The target is a DUF1905 domain-containing protein from Actinomycetes, possibly one domain of a longer chain. The binder is a nanobody, and its site is a group of strands and their neighbouring loops, beside a helix.

Target sequence: MPTFTAEIHRFPGPGGWHYVPVPPETADHFAPGMTRVAARIGATHWATSLLPKGDGTRFLALKAAVRKSEGLHEGDVVTVELEPGHRGG

Starting nanobody: QVQLVETGGGLVQAGGSLRLSCAASGSTRSIASMGWFRQAPGKEREFVATILLFIGRTYYADSVKGRFTISRDNGKNMVYLQMHSLKPEDTAIYYCAAADEGPGEDVKDYEYWGQGTQVTVSS

Co-folded model of the target and the binder:
Amino acid sequence: MPTFTAEIHRFPGPGGWHYVPVPPETADHFAPGMTRVAARIGATHWATSLLPKGDGTRFLALKAAVRKSEGLHEGDVVTVELEPGHRGG
Amino acid sequence: QVQLVETGGGLVQAGGSLRLSCAASGSTRSIASMGWFRQAPGKEREFVATILLFIGRTYYADSVKGRFTISRDNGKNMVYLQMHSLKPEDTAIYYCAAADEGPGEDVKDYEYWGQGTQVTVSS
């Protein structure tokens, strides 16, 4: 089960939202492009997708519900576990 | 509050093309992404495509990749879905959706929805 650590960032602009970059060595365990994954931070599990950022890397969005459950903010460093999702993309 | 209005639905023969438009109005400054879902009779609403408005990054469901193109005109708060090579299984009500947070494939990821526009593809 691939795991990684990453700093929580926000995308610039109005409605800026939170994400974590996924290191290539972790992302390479999964099908390329937009790919369904199951993610975990602490006690919180959620379904999401690895999303291409446009620079050759992929990221995970961190929606408000996940952030609230784990008390997460921009700049925090988190450990994320990933598993394949139901549809590999 | 955000309001979304879809236009461009209609009846088209298989193999044909159609362009849907979605106009956003109201408090649109915070919208991070806009996209399209569709719902065929007896089925759950499913993800079609989405675009990150300020980055321009697009994402597609596998079933429409290569046939549909999502695009934006941020100056007009418009998002478009250009559909080519339409099949009878593309028949559905198409809904425009918008999210204050980043994109997602789940209905729950989107806070704002349009009324839907019917697309019917005849064989």

All structures and binding effects described here are computed, not measured. Numbering runs sequentially along each chain, without an antibody scheme. At the start, the binder's CDR2 loop lies against the target's P14, W17 and P52, while CDR3 reaches from M34 and S49 across to K63 and A64. Each variant edits the reference, the best design so far.

What does L53→I + I55→L + E105→I do to the starting design? It is predicted to improve binding greatly. In CDR3, E105 lay against the target's M34 and hydrogen-bonded to S49; isoleucine gives up that bond but contacts M34, R36 and S49, suggesting a patch that suits a nonpolar side chain. In CDR2, L55 settles onto the target's F11, while position 53 still has no lasting contact. The binder's E101 loses its salt bridge to the target's R67. The edits share the credit and together form the new reference.

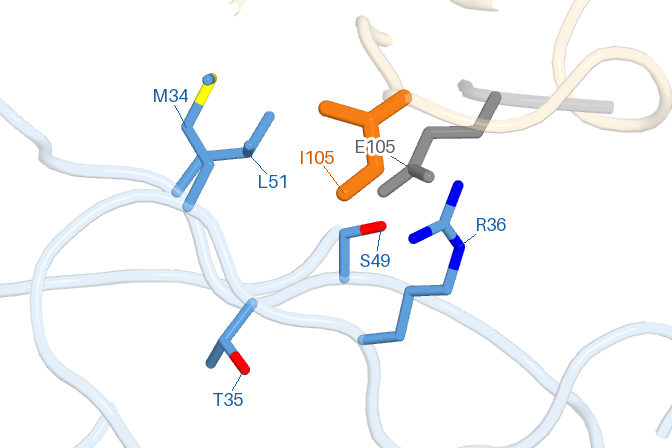
E105→I near the target's M34, R36 and S49, with the old side chain gray, the new one orange and target residues blue. Only one of the repeated predictions is pictured each time, with dashes for its possible hydrogen bonds; the text follows the consensus of the predictions, so the two can differ.

How does R29→G + E101→S + I105→F fare? It comes out far behind in the prediction, which cannot place the nanobody reliably. CDR1's R29 only skimmed the target, so the likelier causes are shortening E101, which lay along the target's K63 and A64, or putting a bulky ring at 105.

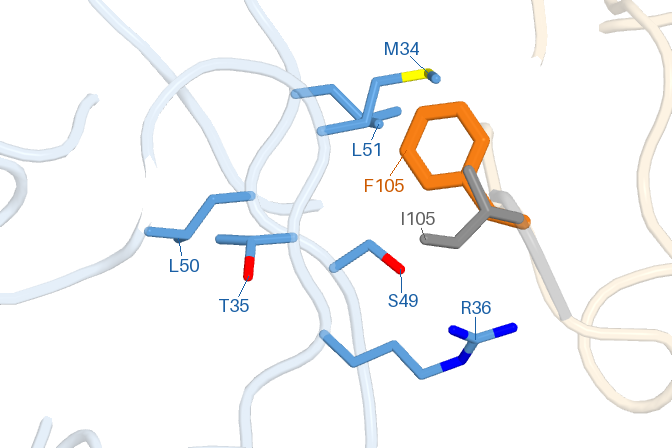
I105→F, laid onto the reference pose, near the target's M34, R36 and S49.

What about D109→Y alone, in CDR3? Predicted binding is sharply reduced. The tyrosine contacts the target's T48 and K63 and hydrogen-bonds to the backbone of A47 and T48. However, the backbone bond from D109 to the target's K63 disappears, and the binder's D106 leaves the target's R36. A small acid may suit these basic surroundings better.

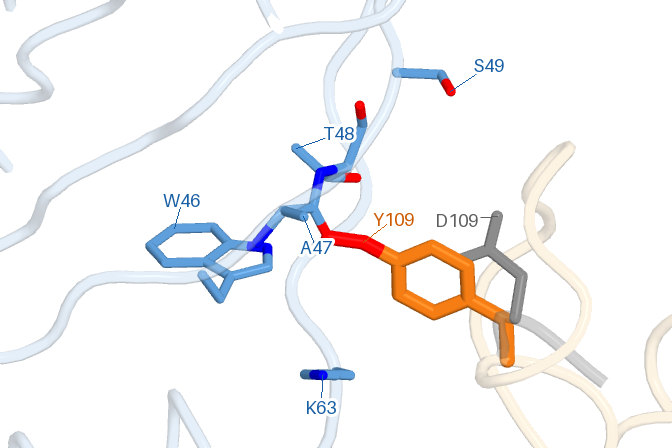
D109→Y near the target's A47, T48 and K63.

Where does E101→D + G102→A + I105→T land? It underperforms badly in silico. D101 keeps the old contacts and adds a salt bridge to the target's R67, and A102 meets K63. T105 hydrogen-bonds to the target's S49 but loses R36. The polar gains may not repay the smaller nonpolar surface at 105, though the edits cannot be separated.

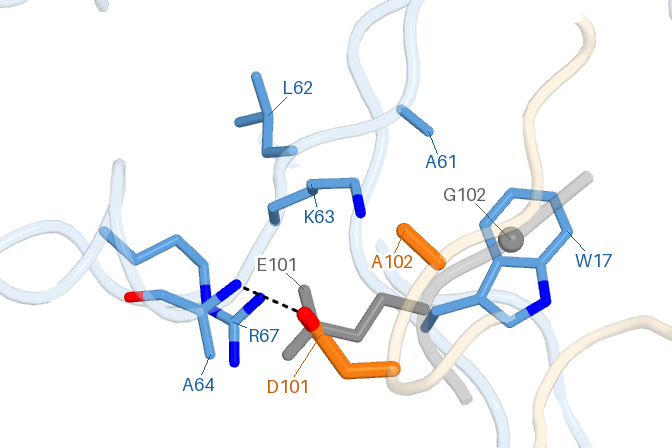
E101→D + G102→A near the target's K63, A64 and R67.

Does E101→N + I105→P + K108→L change the picture? It is expected to hurt considerably. N101 only brushes the target's K63 and A64, without glutamate's bond to the A64 backbone. P105 keeps the target's M34 and S49 but not R36, and L108 hardly engages. The binder's D109 also loses its backbone bond to K63, so CDR3 seems less well seated.

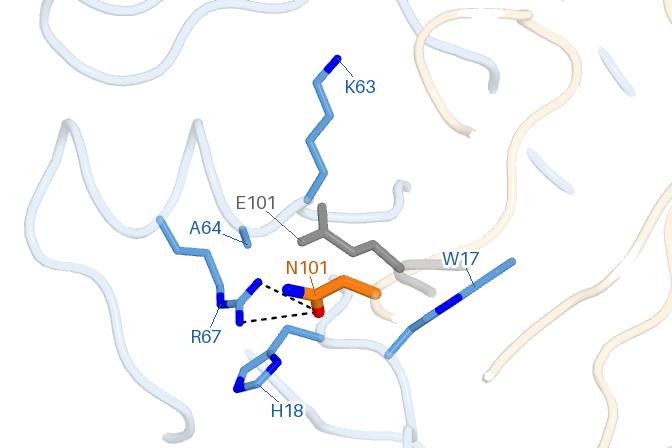
E101→N near the target's K63, A64 and R67.

What follows from S30→Y + A32→G + D100→E? The variant is predicted to impair binding severely. In CDR1, glycine removes the methyl group that rested on the target's W17. Y30 finds no stable partner, and E100 only grazes W17. The binder's R57, D106 and D109 lose contacts too, suggesting a disturbance well beyond the edited sites.

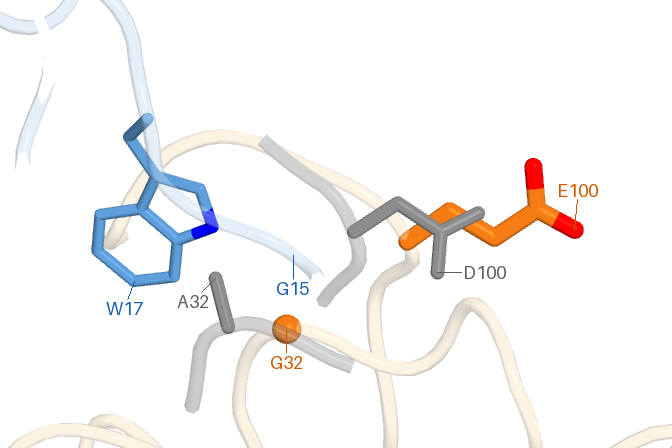
A32→G + D100→E near the target's G15 and W17.

Does I31→L in CDR1 matter? Predicted binding is essentially unchanged. Isoleucine had no persistent contact and leucine only skims the target's G15, so the swap probably has little to act on. The reference keeps I31.

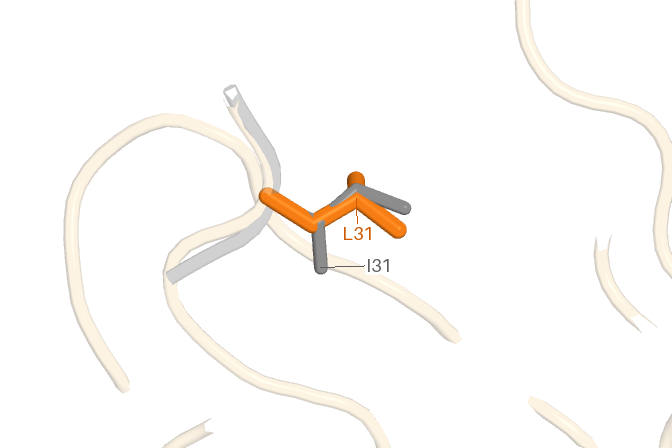
I31→L, with no target residue close enough to be drawn.

How does L55→I + P103→V + I105→S compare? It falls far behind in the prediction. I55 still meets the target's F11, and V103 covers W17 and L51 as proline did. The small, polar S105 retains only the target's M34, which makes it the likeliest culprit. The pose shifts, and the binder's D109 loses its backbone bond to K63.

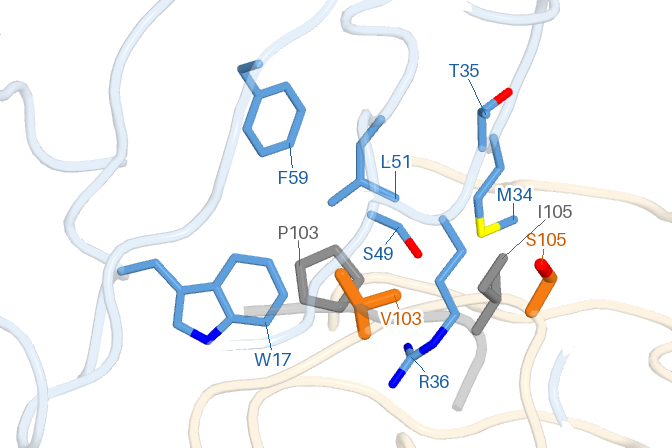
I105→S + P103→V near the target's W17, M34, S49 and L51.

What happens with G102→V by itself? It is expected to hurt a great deal. Glycine only brushed the target's W17, whereas valine presses against A61 and K63. Despite some gains elsewhere, the binder's E101 and D109 lose their hold on K63, and I105 loses the target's R36. A side chain here plausibly displaces its neighbours or restricts the loop's bend.

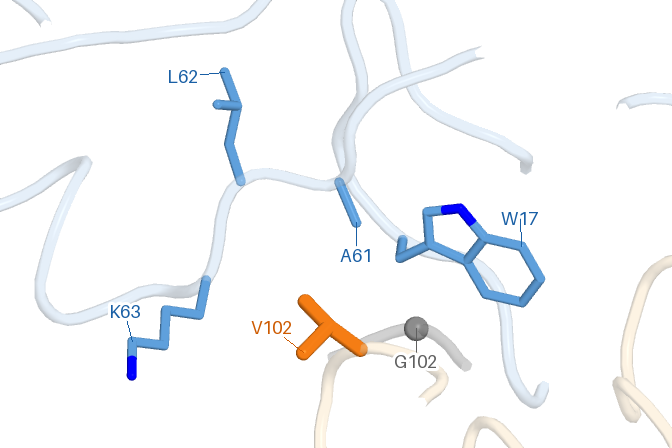
G102→V near the target's W17, A61 and K63.

And F54→Y + Y59→R + G102→T? Predicted binding is much reduced, and no dependable pose emerges. In the reference, CDR2's F54 lies on the target's P12, G13 and P14, while Y59 covers M34, L51 and P52. Both become more polar, and 102 again gains a branched side chain, so any of the edits could contribute.

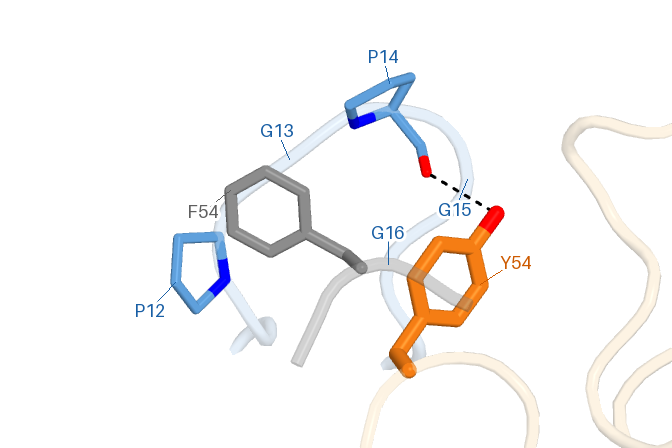
F54→Y near the target's P12, G13 and P14.

What comes of R29→S + P103→V + I105→G? The variant underperforms heavily in silico. S29 stays peripheral, as arginine was, but G105 scarcely reaches the target's M34 and V103 scarcely reaches L51. The pose moves, and the binder's E101 lets go of the target's A64. Removing the side chain at 105 may unseat the loop.

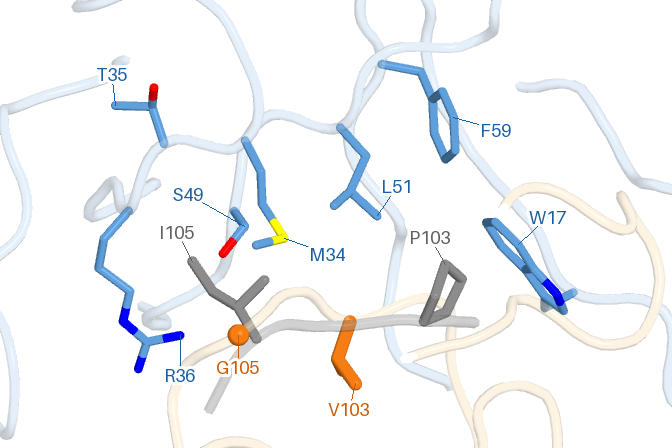
I105→G + P103→V near the target's W17, M34 and L51.

What does I105→G do on its own? It is predicted to impair binding drastically, leaving the nanobody's placement uncertain. Glycine has no side chain to lay against the target's M34, R36 and S49, and it makes the loop more flexible. This single edit is the direct evidence that isoleucine matters here.

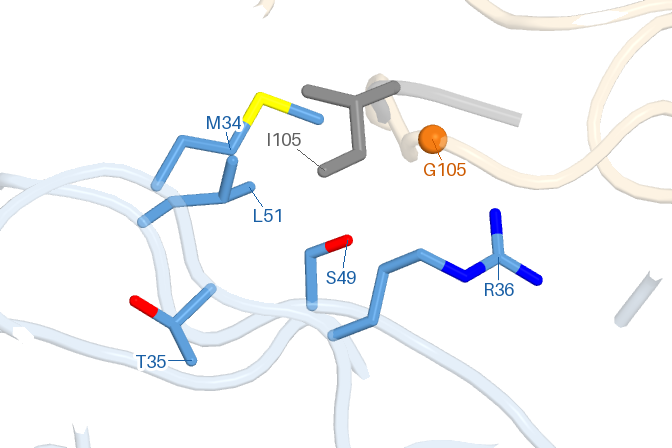
I105→G near the target's M34, R36 and S49.

How about R29→Y + L52→K + R57→S? It comes out far behind in the prediction, without a trustworthy pose. In CDR2, L52 rested on the target's W17, and R57 lay along K53, hydrogen-bonding to its backbone. A charge in place of that nonpolar contact could be costly, as could serine's short reach.

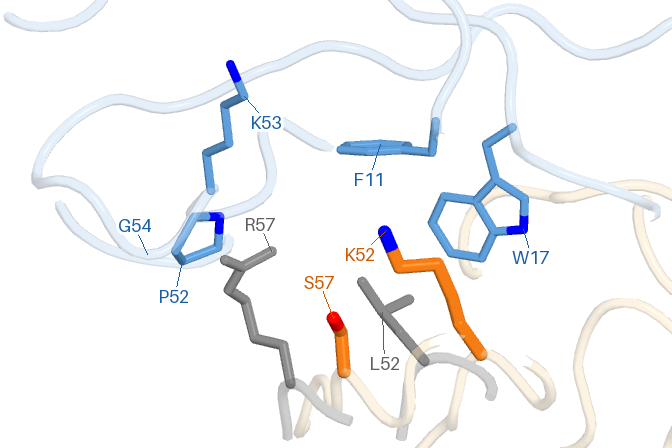
L52→K + R57→S near the target's W17 and K53.

What is the effect of R29→S + A99→D + P103→V? The variant outperforms the reference in silico. In CDR3, A99 had no regular partner, whereas D99 forms a salt bridge with the target's K63. V103 adds the target's F59 to W17 and L51, and S29 remains peripheral. The binder's I105 gains the target's T35 and trades its packing against S49 for a backbone hydrogen bond; D109 also bonds to S49. Charge pairing and a fuller nonpolar fit are both plausible causes, and all three edits carry forward.

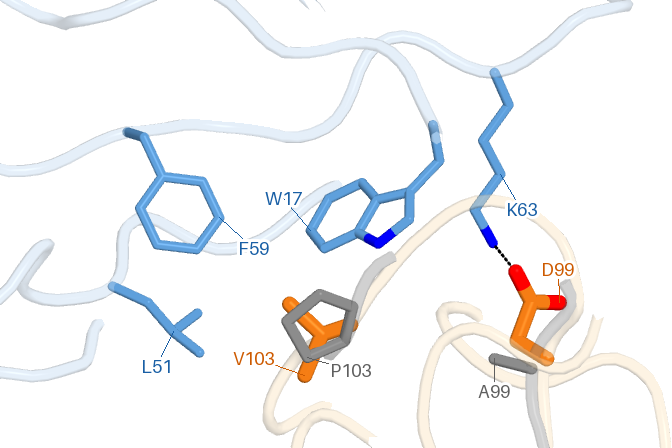
P103→V + A99→D near the target's W17, L51, F59 and K63.

Where does S29→K + D100→K + I105→T stand? Predicted binding drops steeply. Both lysines only skim the target's loop around G15. T105 hydrogen-bonds to the target's S49 but loses T35 and R36, and the binder's D109 no longer bonds to S49. Threonine may again cover too little, and added positive charge may suit this basic site poorly.

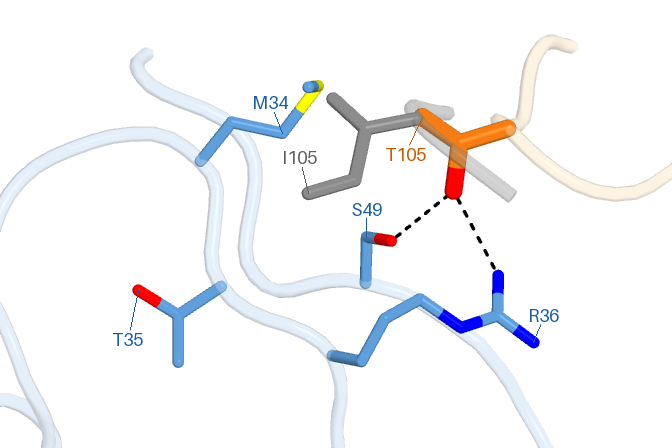
I105→T near the target's M34, T35, R36 and S49.

What does K108→S bring to CDR3? It is expected to help. Lysine only grazed the target's K63 and G88, while serine hydrogen-bonds to R36, and the binder's D109 gains a salt bridge with that same arginine. Removing a positive charge probably eases the approach to R36. This variant becomes the reference.

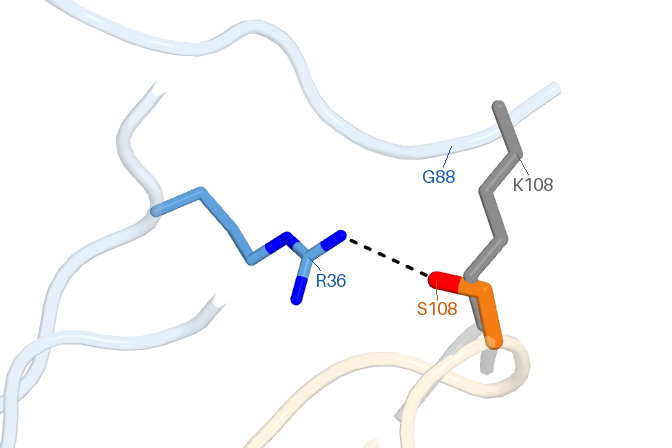
K108→S near the target's R36 and G88.

How does Y59→L play out in CDR2? It underperforms by a wide margin in silico. Leucine keeps the target's M34 and P52 but loses L51 and, lacking a hydroxyl, the bond to the P52 backbone. The binder's F54 and L55 also slip off the target's P12, so tyrosine seems to help position the whole loop.

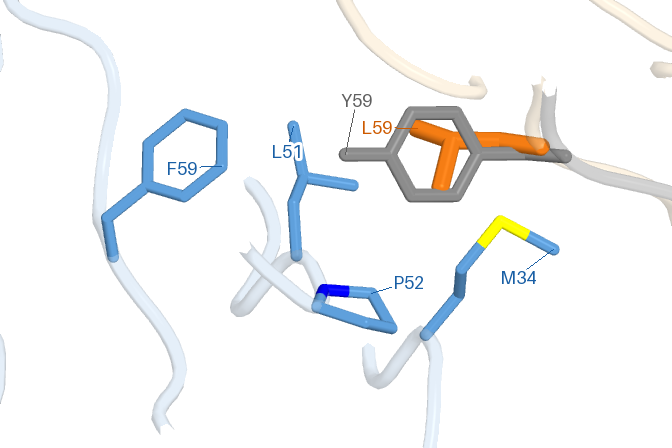
Y59→L near the target's M34, L51 and P52.

What about L55→I alone? Predicted binding stays about level. Either side chain rests on the target's F11 and P12, so this spot appears to accept both shapes. The reference keeps L55.

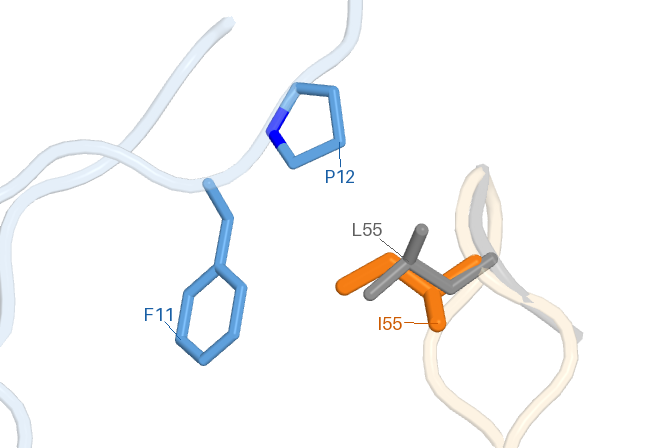
L55→I near the target's F11 and P12.

The best design overall carries R29→S + L53→I + I55→L + A99→D + P103→V + E105→I + K108→S. It comes out far ahead of the start in the prediction, with a confidently modelled interface.

Final nanobody: QVQLVETGGGLVQAGGSLRLSCAASGSTSSIASMGWFRQAPGKEREFVATILIFLGRTYYADSVKGRFTISRDNGKNMVYLQMHSLKPEDTAIYYCAADDEGVGIDVSDYEYWGQGTQVTVSS

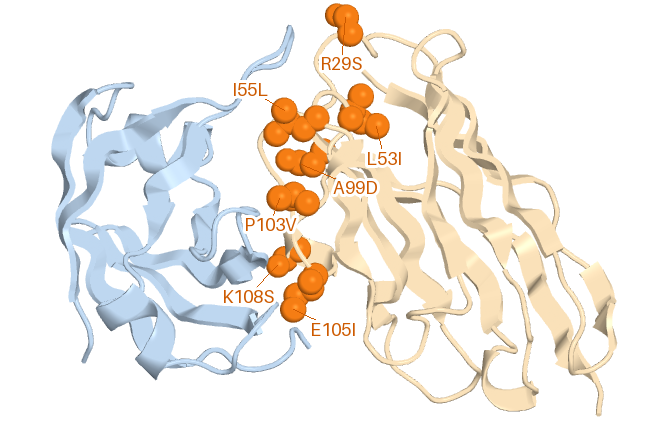
The final complex, with the target pale blue, the binder pale orange and side chains that differ from the start as orange spheres.

The predictions favor a binder that covers this target's nonpolar patches and complements its positive charges. In CDR3, that means isoleucine at 105 against the target's M34, T35 and R36, valine at 103 over W17, L51 and F59, and glycine kept at 102. Around them, the binder's D99 and E101 meet the target's K63, while D106, S108 and D109 meet R36.

In CDR2, the predictions favor tyrosine at 59, with both its ring and its hydroxyl, and either leucine or isoleucine at 55. The best design also keeps F54 on the target's P12 to P14, R57 along K53, and A32 and L52 on W17, though these were only ever edited in combination.

They disfavor glycine at 105, valine at 102, leucine at 59, tyrosine at 109 and, relative to serine, lysine at 108. Every other replacement of I105 also came in a variant predicted to be much worse. Above all, they warn against gaining a new contact at the cost of those that already seat the loops.